The target is a STAS/SEC14 domain-containing protein from Bacillales.

Target sequence: MTLPISEVQLADMSGIEVKYYIGAAANRTYDKILLIAYAGQYGFGSSGNSDARFMSAMGVAAMEAWDPSGVILDWSELHYEWGDMLDIVLDIGSAKDVEEPFPLAVIVGPHCEEAVRTLLLGIHSTESLDKFDWVHRDRESAWRYIEAQLAAYA

Starting minibinder sequence: GYSAHEQEVIDDFTELLRAGELDPEDKESVRTASEEVFGTDIFERHADEIMELVRYLDEQVRQAEAQ

Every structure and binding effect described here is a computational prediction, not a measurement.

Should H5Q, E6M and E49Q be avoided in the starting binder? No, together they boost predicted binding. The start cannot be placed reliably on the target, but this mutant can. In the binder's first helix, Q5 hydrogen-bonds to target Y80 and T118 and the backbone of G83 and A115, while resting against W82, T118 and L119. M6 lies against target W82 and D84. In the third helix, Q49 touches target F44 and hydrogen-bonds to S47. The credit cannot be divided, and all three substitutions are carried forward.

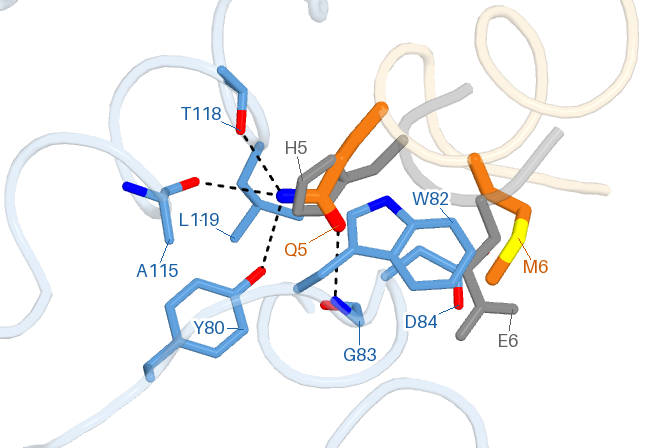
H5Q and E6M near target Y80, W82, D84 and T118, with old side chains gray, new ones orange and target residues blue. Here and below, any dashes link polar atoms that lie close in one sampled model; the description keeps to bonds found in a majority of the models.

Is the binder worse after E8D than the best design so far? No, it is predicted to bind about the same. E8, in the first helix, lies along target G122, I123 and H124 and hydrogen-bonds to the backbone of the last two. The shorter aspartate still touches I123 and H124 but loses G122 and the bond to H124, apparently at little cost. E8 stays.

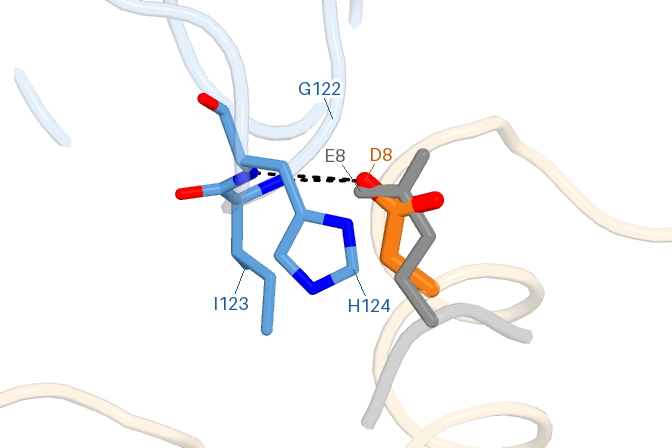
E8D beside target G122, I123 and H124.

What does Q5R do to complex formation? It is predicted to disfavour it strongly. Glutamine's network with target Y80, G83, A115 and T118 gives way to a model with no dependable placement. A neutral amide both donates and accepts hydrogen bonds, whereas the longer, charged arginine side chain only donates, which may suit this site poorly. Q5 stays.

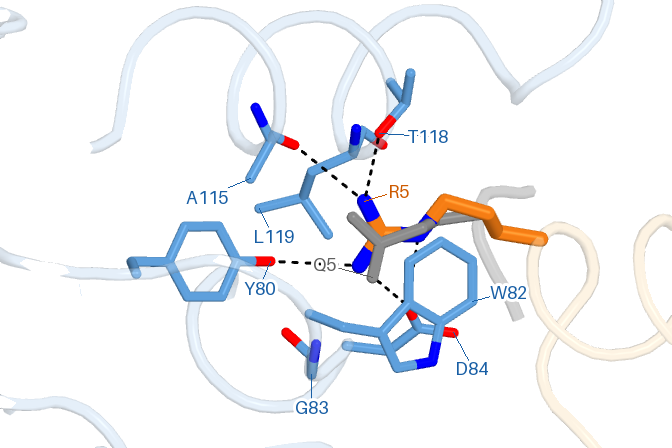
Q5R among target Y80, W82, G83, A115 and T118.

Should Q5W be a priority when choosing binders to make? No, predicted binding falls sharply, and the binder again has no clear position. Although Q5 touches the hydrophobic target residues W82 and L119, a large, rigid indole probably cannot fit between them and supply the amide's hydrogen bonds. The substitution is dropped.

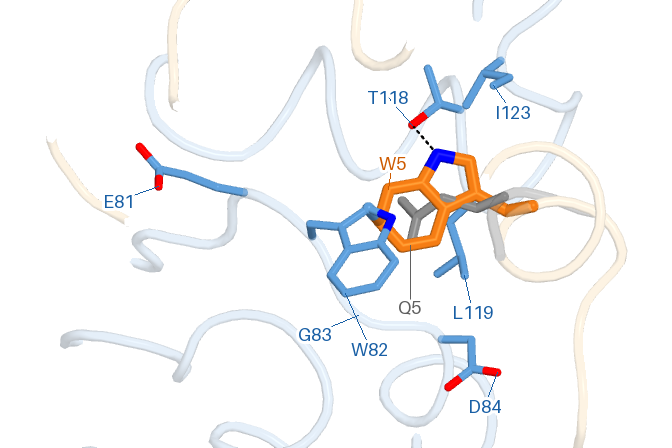
Q5W near target W82, G83, T118 and L119.

Do Q5L, R45H and H46N make a gain-of-binding mutant? No, it loses much of its predicted binding and cannot be docked with confidence. Leucine is near glutamine in size, but its side chain makes no hydrogen bonds. In the binder's loop, R45 had formed a salt bridge with target E81, while H46 had hydrogen-bonded to E81 and touched F44. Any of these losses could matter, and none of the substitutions is kept.

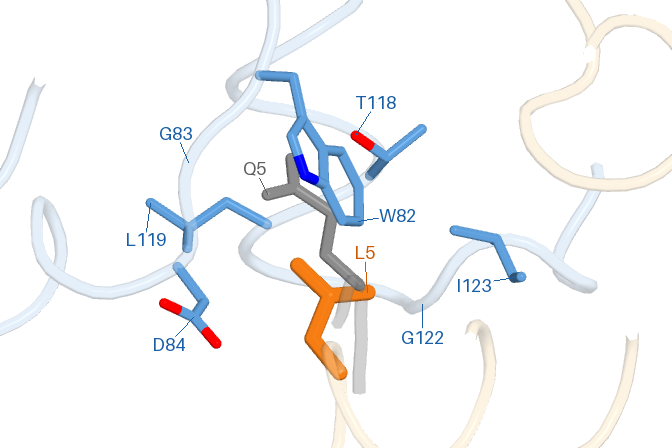
Q5L near target W82, G83, T118 and L119.

Should E8V be avoided? Yes, predicted binding drops, and the binder's placement becomes uncertain. Valine has no carboxylate to take over glutamate's hydrogen bonds to the backbone of target I123 and H124. This loop seems to need a polar partner, so E8 remains.

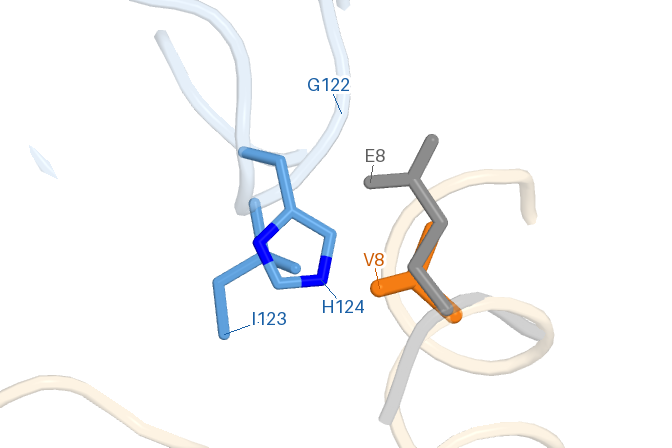
E8V beside target G122, I123 and H124.

Does the binder fare worse with A4P and I42T than the best design so far? No, it is predicted to bind better. A4 only grazes target G122, while P4 brushes the stretch from T118 to G122. In the binder's loop, T42 touches target F44 just as isoleucine did, and elsewhere binder S3 loses a backbone hydrogen bond to target D84. Proline often suits the start of a helix and may steady this one, but its effect is not isolated. Both substitutions are kept.

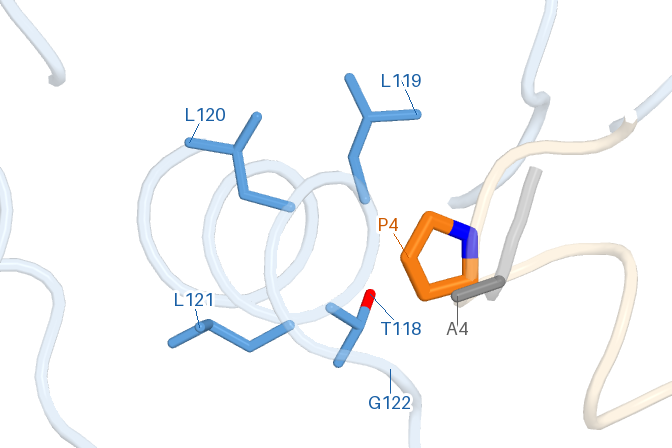
A4P beside target T118, L119, L120, L121 and G122.

How does R45D affect complex formation? It is predicted to disfavour it. The salt bridge to target E81 disappears, and D45 finds no lasting partner. Binder F38 also loses touch with target F44, although P4 settles against target L120. Replacing a positive charge with a negative one near a glutamate probably explains the decline. R45 stays.

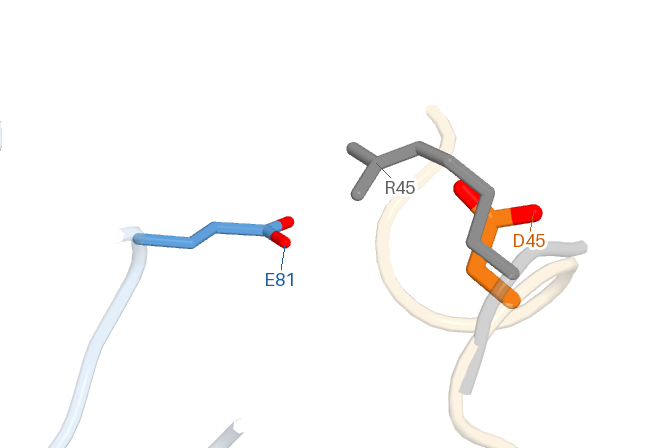
R45D with target E81.

Does a mutant with Q5W, E8L and V9M deserve priority? No, predicted binding falls steeply, and no trustworthy arrangement emerges. These first-helix substitutions remove the amide at 5 and the carboxylate at 8, and lengthen the valine that sat against target W82 and I123. Q5W was very damaging alone, so little can be learned about the other two. All are dropped.

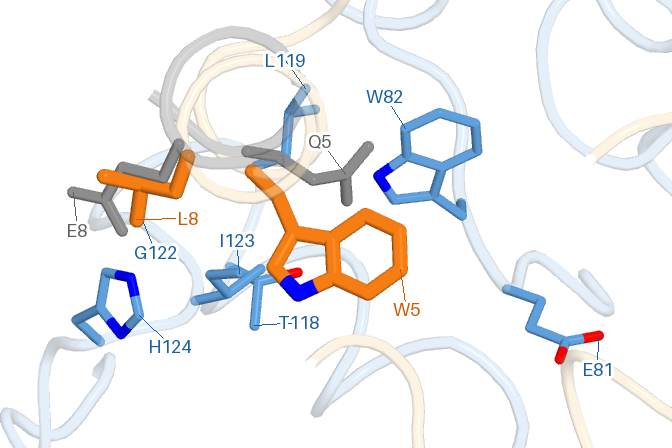
Q5W and E8L, laid onto the earlier design's pose, near target W82, T118, I123 and H124.

Is E8D a gain-of-binding substitution now that the binder carries P4 and T42? Yes, it gains predicted binding and is kept. This time aspartate preserves glutamate's contacts with target G122, I123 and H124, including the backbone hydrogen bonds, and binder P4 rests against target L120 and L121. The shorter side chain may let the helix sit closer. A substitution that is neutral in one background can help in another.

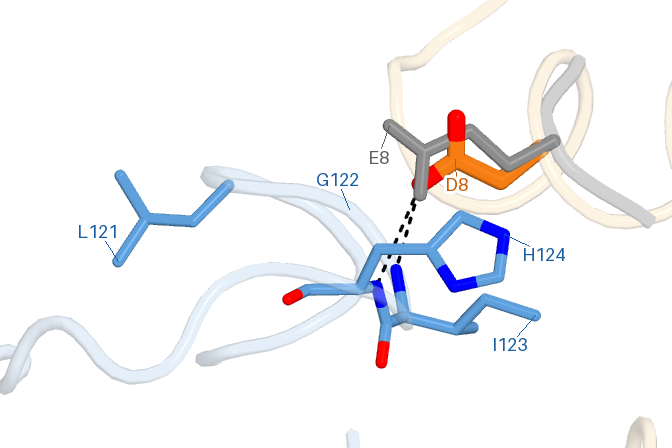
E8D beside target L121, G122, I123 and H124.

Should R18E, E36K and A64E be avoided? No, they raise predicted binding and are carried forward. Each lies in a different binder helix, and none holds a steady contact with the target before or after. They redistribute the binder's charge, but the contacts do not explain the gain.

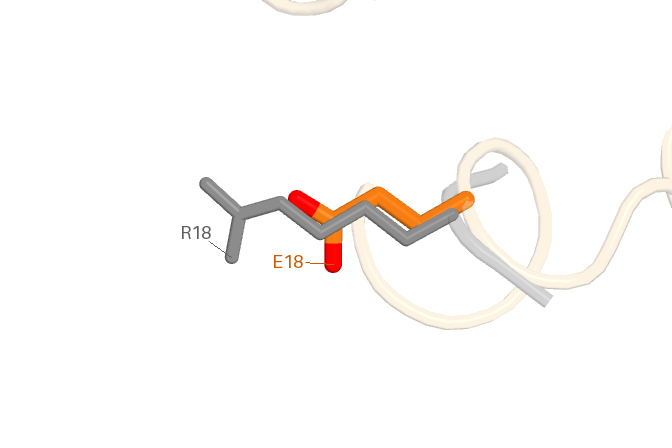
R18E, with no target residue close enough to draw.

Is the binder worse with Q5M, D8E, V9I and E64A than the best design so far? Yes, it is predicted to bind far worse. M5 still lies against target W82, T118 and L119, but the hydrogen bonds of Q5 are gone. E8 and I9 keep their predecessors' contacts, binder S3 gains hydrogen bonds to target D84, and position 64 makes no steady contact. Losing the amide is the likeliest cause, though it is not isolated. The mutant is set aside.

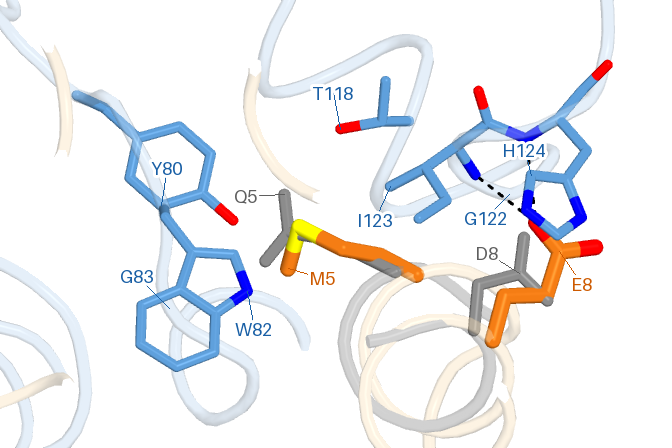
Q5M and D8E near target Y80, W82, T118, I123 and H124.

What effect do A47P and D58V have on complex formation? They are predicted to favour it, and both are kept. These positions in the binder's third helix have no steady target contact in either form. Elsewhere, binder S3 gains hydrogen bonds to target D84 and binder E52 gains one to target S46, while binder Q49 loses its bond to target S47. A small shift in how the binder sits may be responsible.

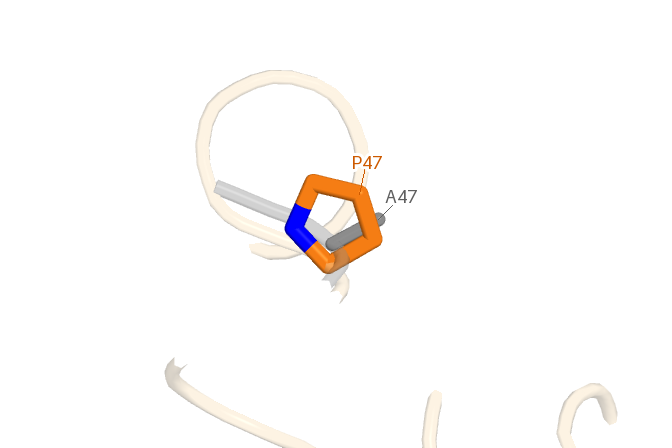
A47P, with no target residue close enough to draw.

Are K27R, T40P, L57A and Q63E worth prioritizing? Yes, predicted binding rises, and all are carried forward. Position 27 is in the binder's second helix, 40 in the following loop, and 57 and 63 in the third helix. None engages the target steadily before or after. Proline might stiffen the loop, but the contacts offer no explanation.

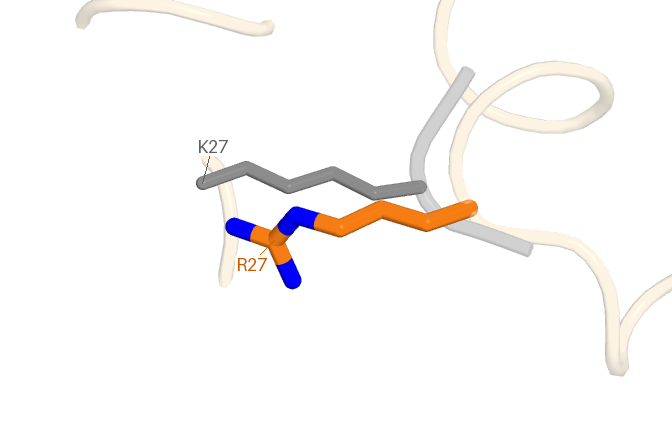
K27R, with no target residue close enough to draw.

Do D8E and E52A count as a gain of binding? No, the mutant loses predicted binding. E8 keeps aspartate's contacts with target G122, I123 and H124. In the third helix, A52 cannot make glutamate's hydrogen bond to target S46, though binder Q49 picks one up. Either the longer acid at 8 or the missing one at 52 could be responsible, and both substitutions are dropped.

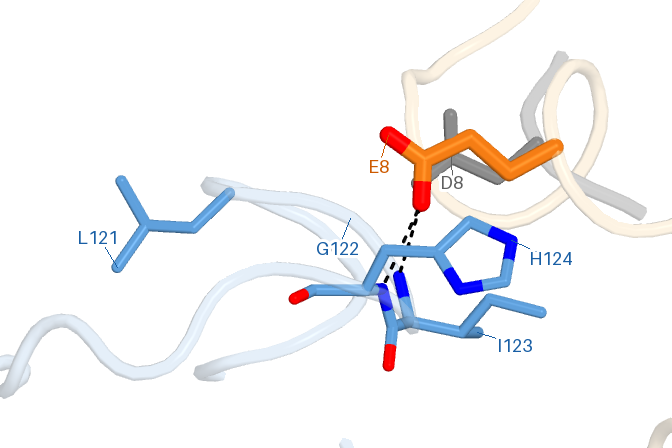
D8E beside target L121, G122, I123 and H124.

Should the combination of P4M, Q5L, D8W and L53Y be avoided? Yes, predicted binding drops greatly, leaving no credible placement. P4 had rested on target L120 and L121, and L53 on target W82. Larger side chains may crowd those spots, while leucine and tryptophan cannot reproduce the hydrogen bonds of Q5 and D8. The blame cannot be assigned, and nothing is kept.

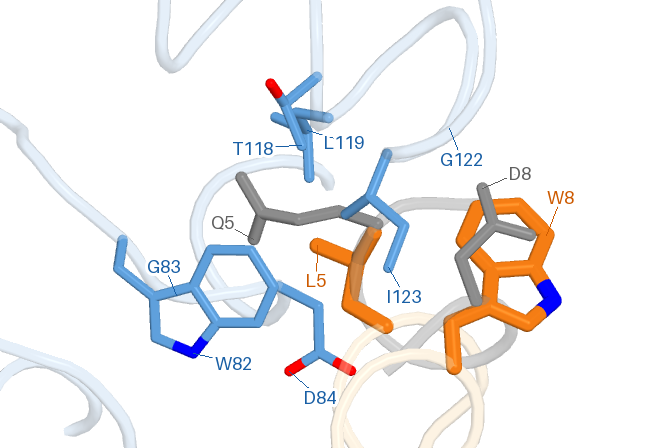
Q5L and D8W near target W82, T118, L119, G122 and I123.

Do Q5K, V9I, D12M and F38Y leave the binder worse than the best design so far? Yes, it is predicted to bind far worse. K5 hydrogen-bonds to target T118 and the E81 backbone, but loses the bonds to Y80, G83 and A115. I9 loses target I123, and Y38, in the second helix, loses W82. M12, in the first helix, trades a hydrogen bond to target H124 for nonpolar contact with I123 and H124. Binder D8 and H46 also shed hydrogen bonds. The damage looks widespread, and the mutant is discarded.

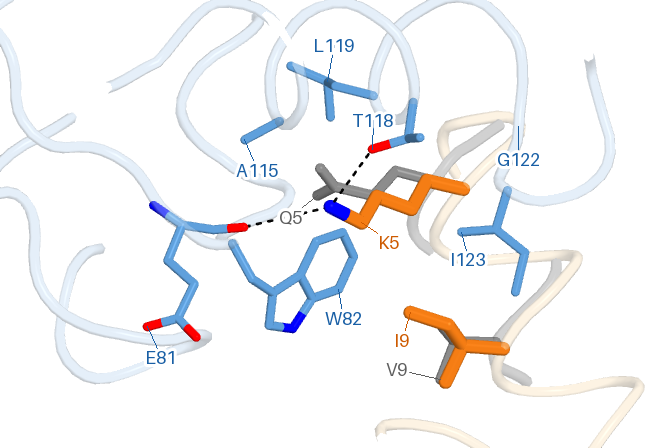
Q5K and V9I near target E81, W82, T118 and I123.

How does complex formation respond to D12Y and I50Y? It is predicted to be strongly disfavoured. Y12 gives up the hydrogen bond to target H124 and finds no steady replacement, while Y50, in the third helix, touches target F44 as isoleucine did. Binder S3, Q5 and D8 also lose a bond or contact, with target D84, Y80 and G122 respectively. The added bulk may nudge the binder out of place. Neither substitution is kept.

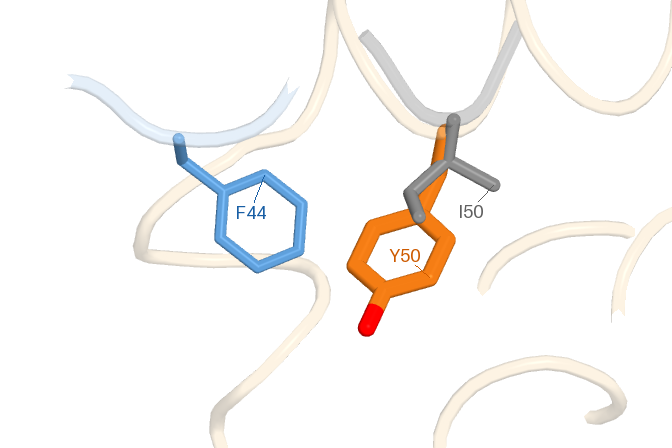
I50Y beside target F44.

Should a mutant with S3Y, D12W and E52Q be given priority? No, predicted binding falls a long way, and its position on the target is unresolved. Binder S3, just before the first helix, had hydrogen-bonded to target D84, D12 to H124, and E52 to S46. Large rings replacing small polar side chains are plausible culprits, but no substitution is isolated, and all are dropped.

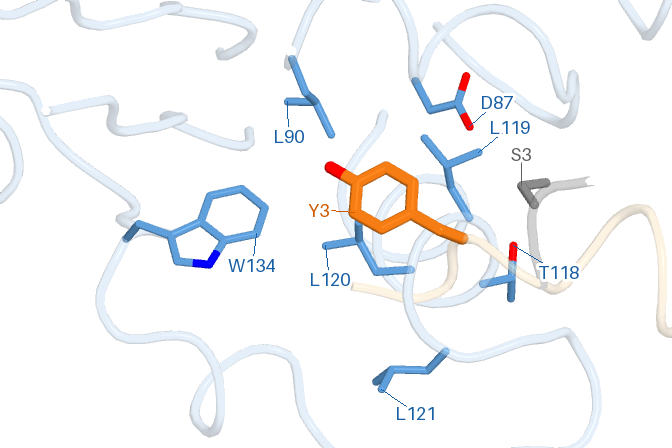
S3Y, laid onto the earlier design's pose, near target D87, T118, L119, L120 and L121.

The best design overall is the mutant that added K27R, T40P, L57A and Q63E to the earlier gains. It is predicted to bind far better than the start, with a confidently modelled interface.

Final sequence: GYSPQMQDVIDDFTELLEAGELDPEDRESVRTASEKVFGPDTFERHPDQIMELVRYAVEQVREEEAQ

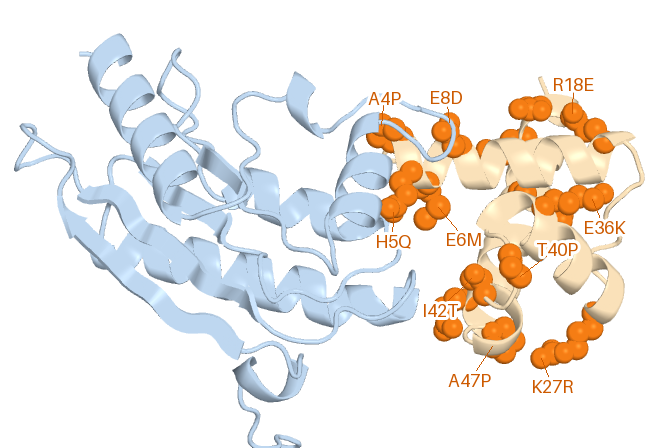
The final complex, with the target pale blue, the binder pale orange and side chains that differ from the start as orange spheres.

Against this target, the predictions favour glutamine at binder position 5 above all, hydrogen-bonding to target Y80, T118 and the backbone of G83 and A115. Every mutant that replaces it, whether with a basic, aromatic or aliphatic side chain, fares far worse. They also favour an acid at binder position 8 for the backbone of target I123 and H124, with aspartate preferred once P4 and T42 are present, and arginine at binder position 45 opposite target E81.

Around these, the favoured design sets binder M6, V9, F38 and L53 against target W82, binder F38, T42, H46, Q49 and I50 against target F44, and binder P4 against target L120 and L121. Binder S3, D12, H46 and E52 add hydrogen bonds to target D84, H124, E81 and S46 respectively, though none is tested alone. The predictions argue against trading the polar contacts for hydrophobic bulk, adding large rings at the interface, or putting an acid at position 45. Substitutions away from the interface can also help, for reasons the contacts leave open.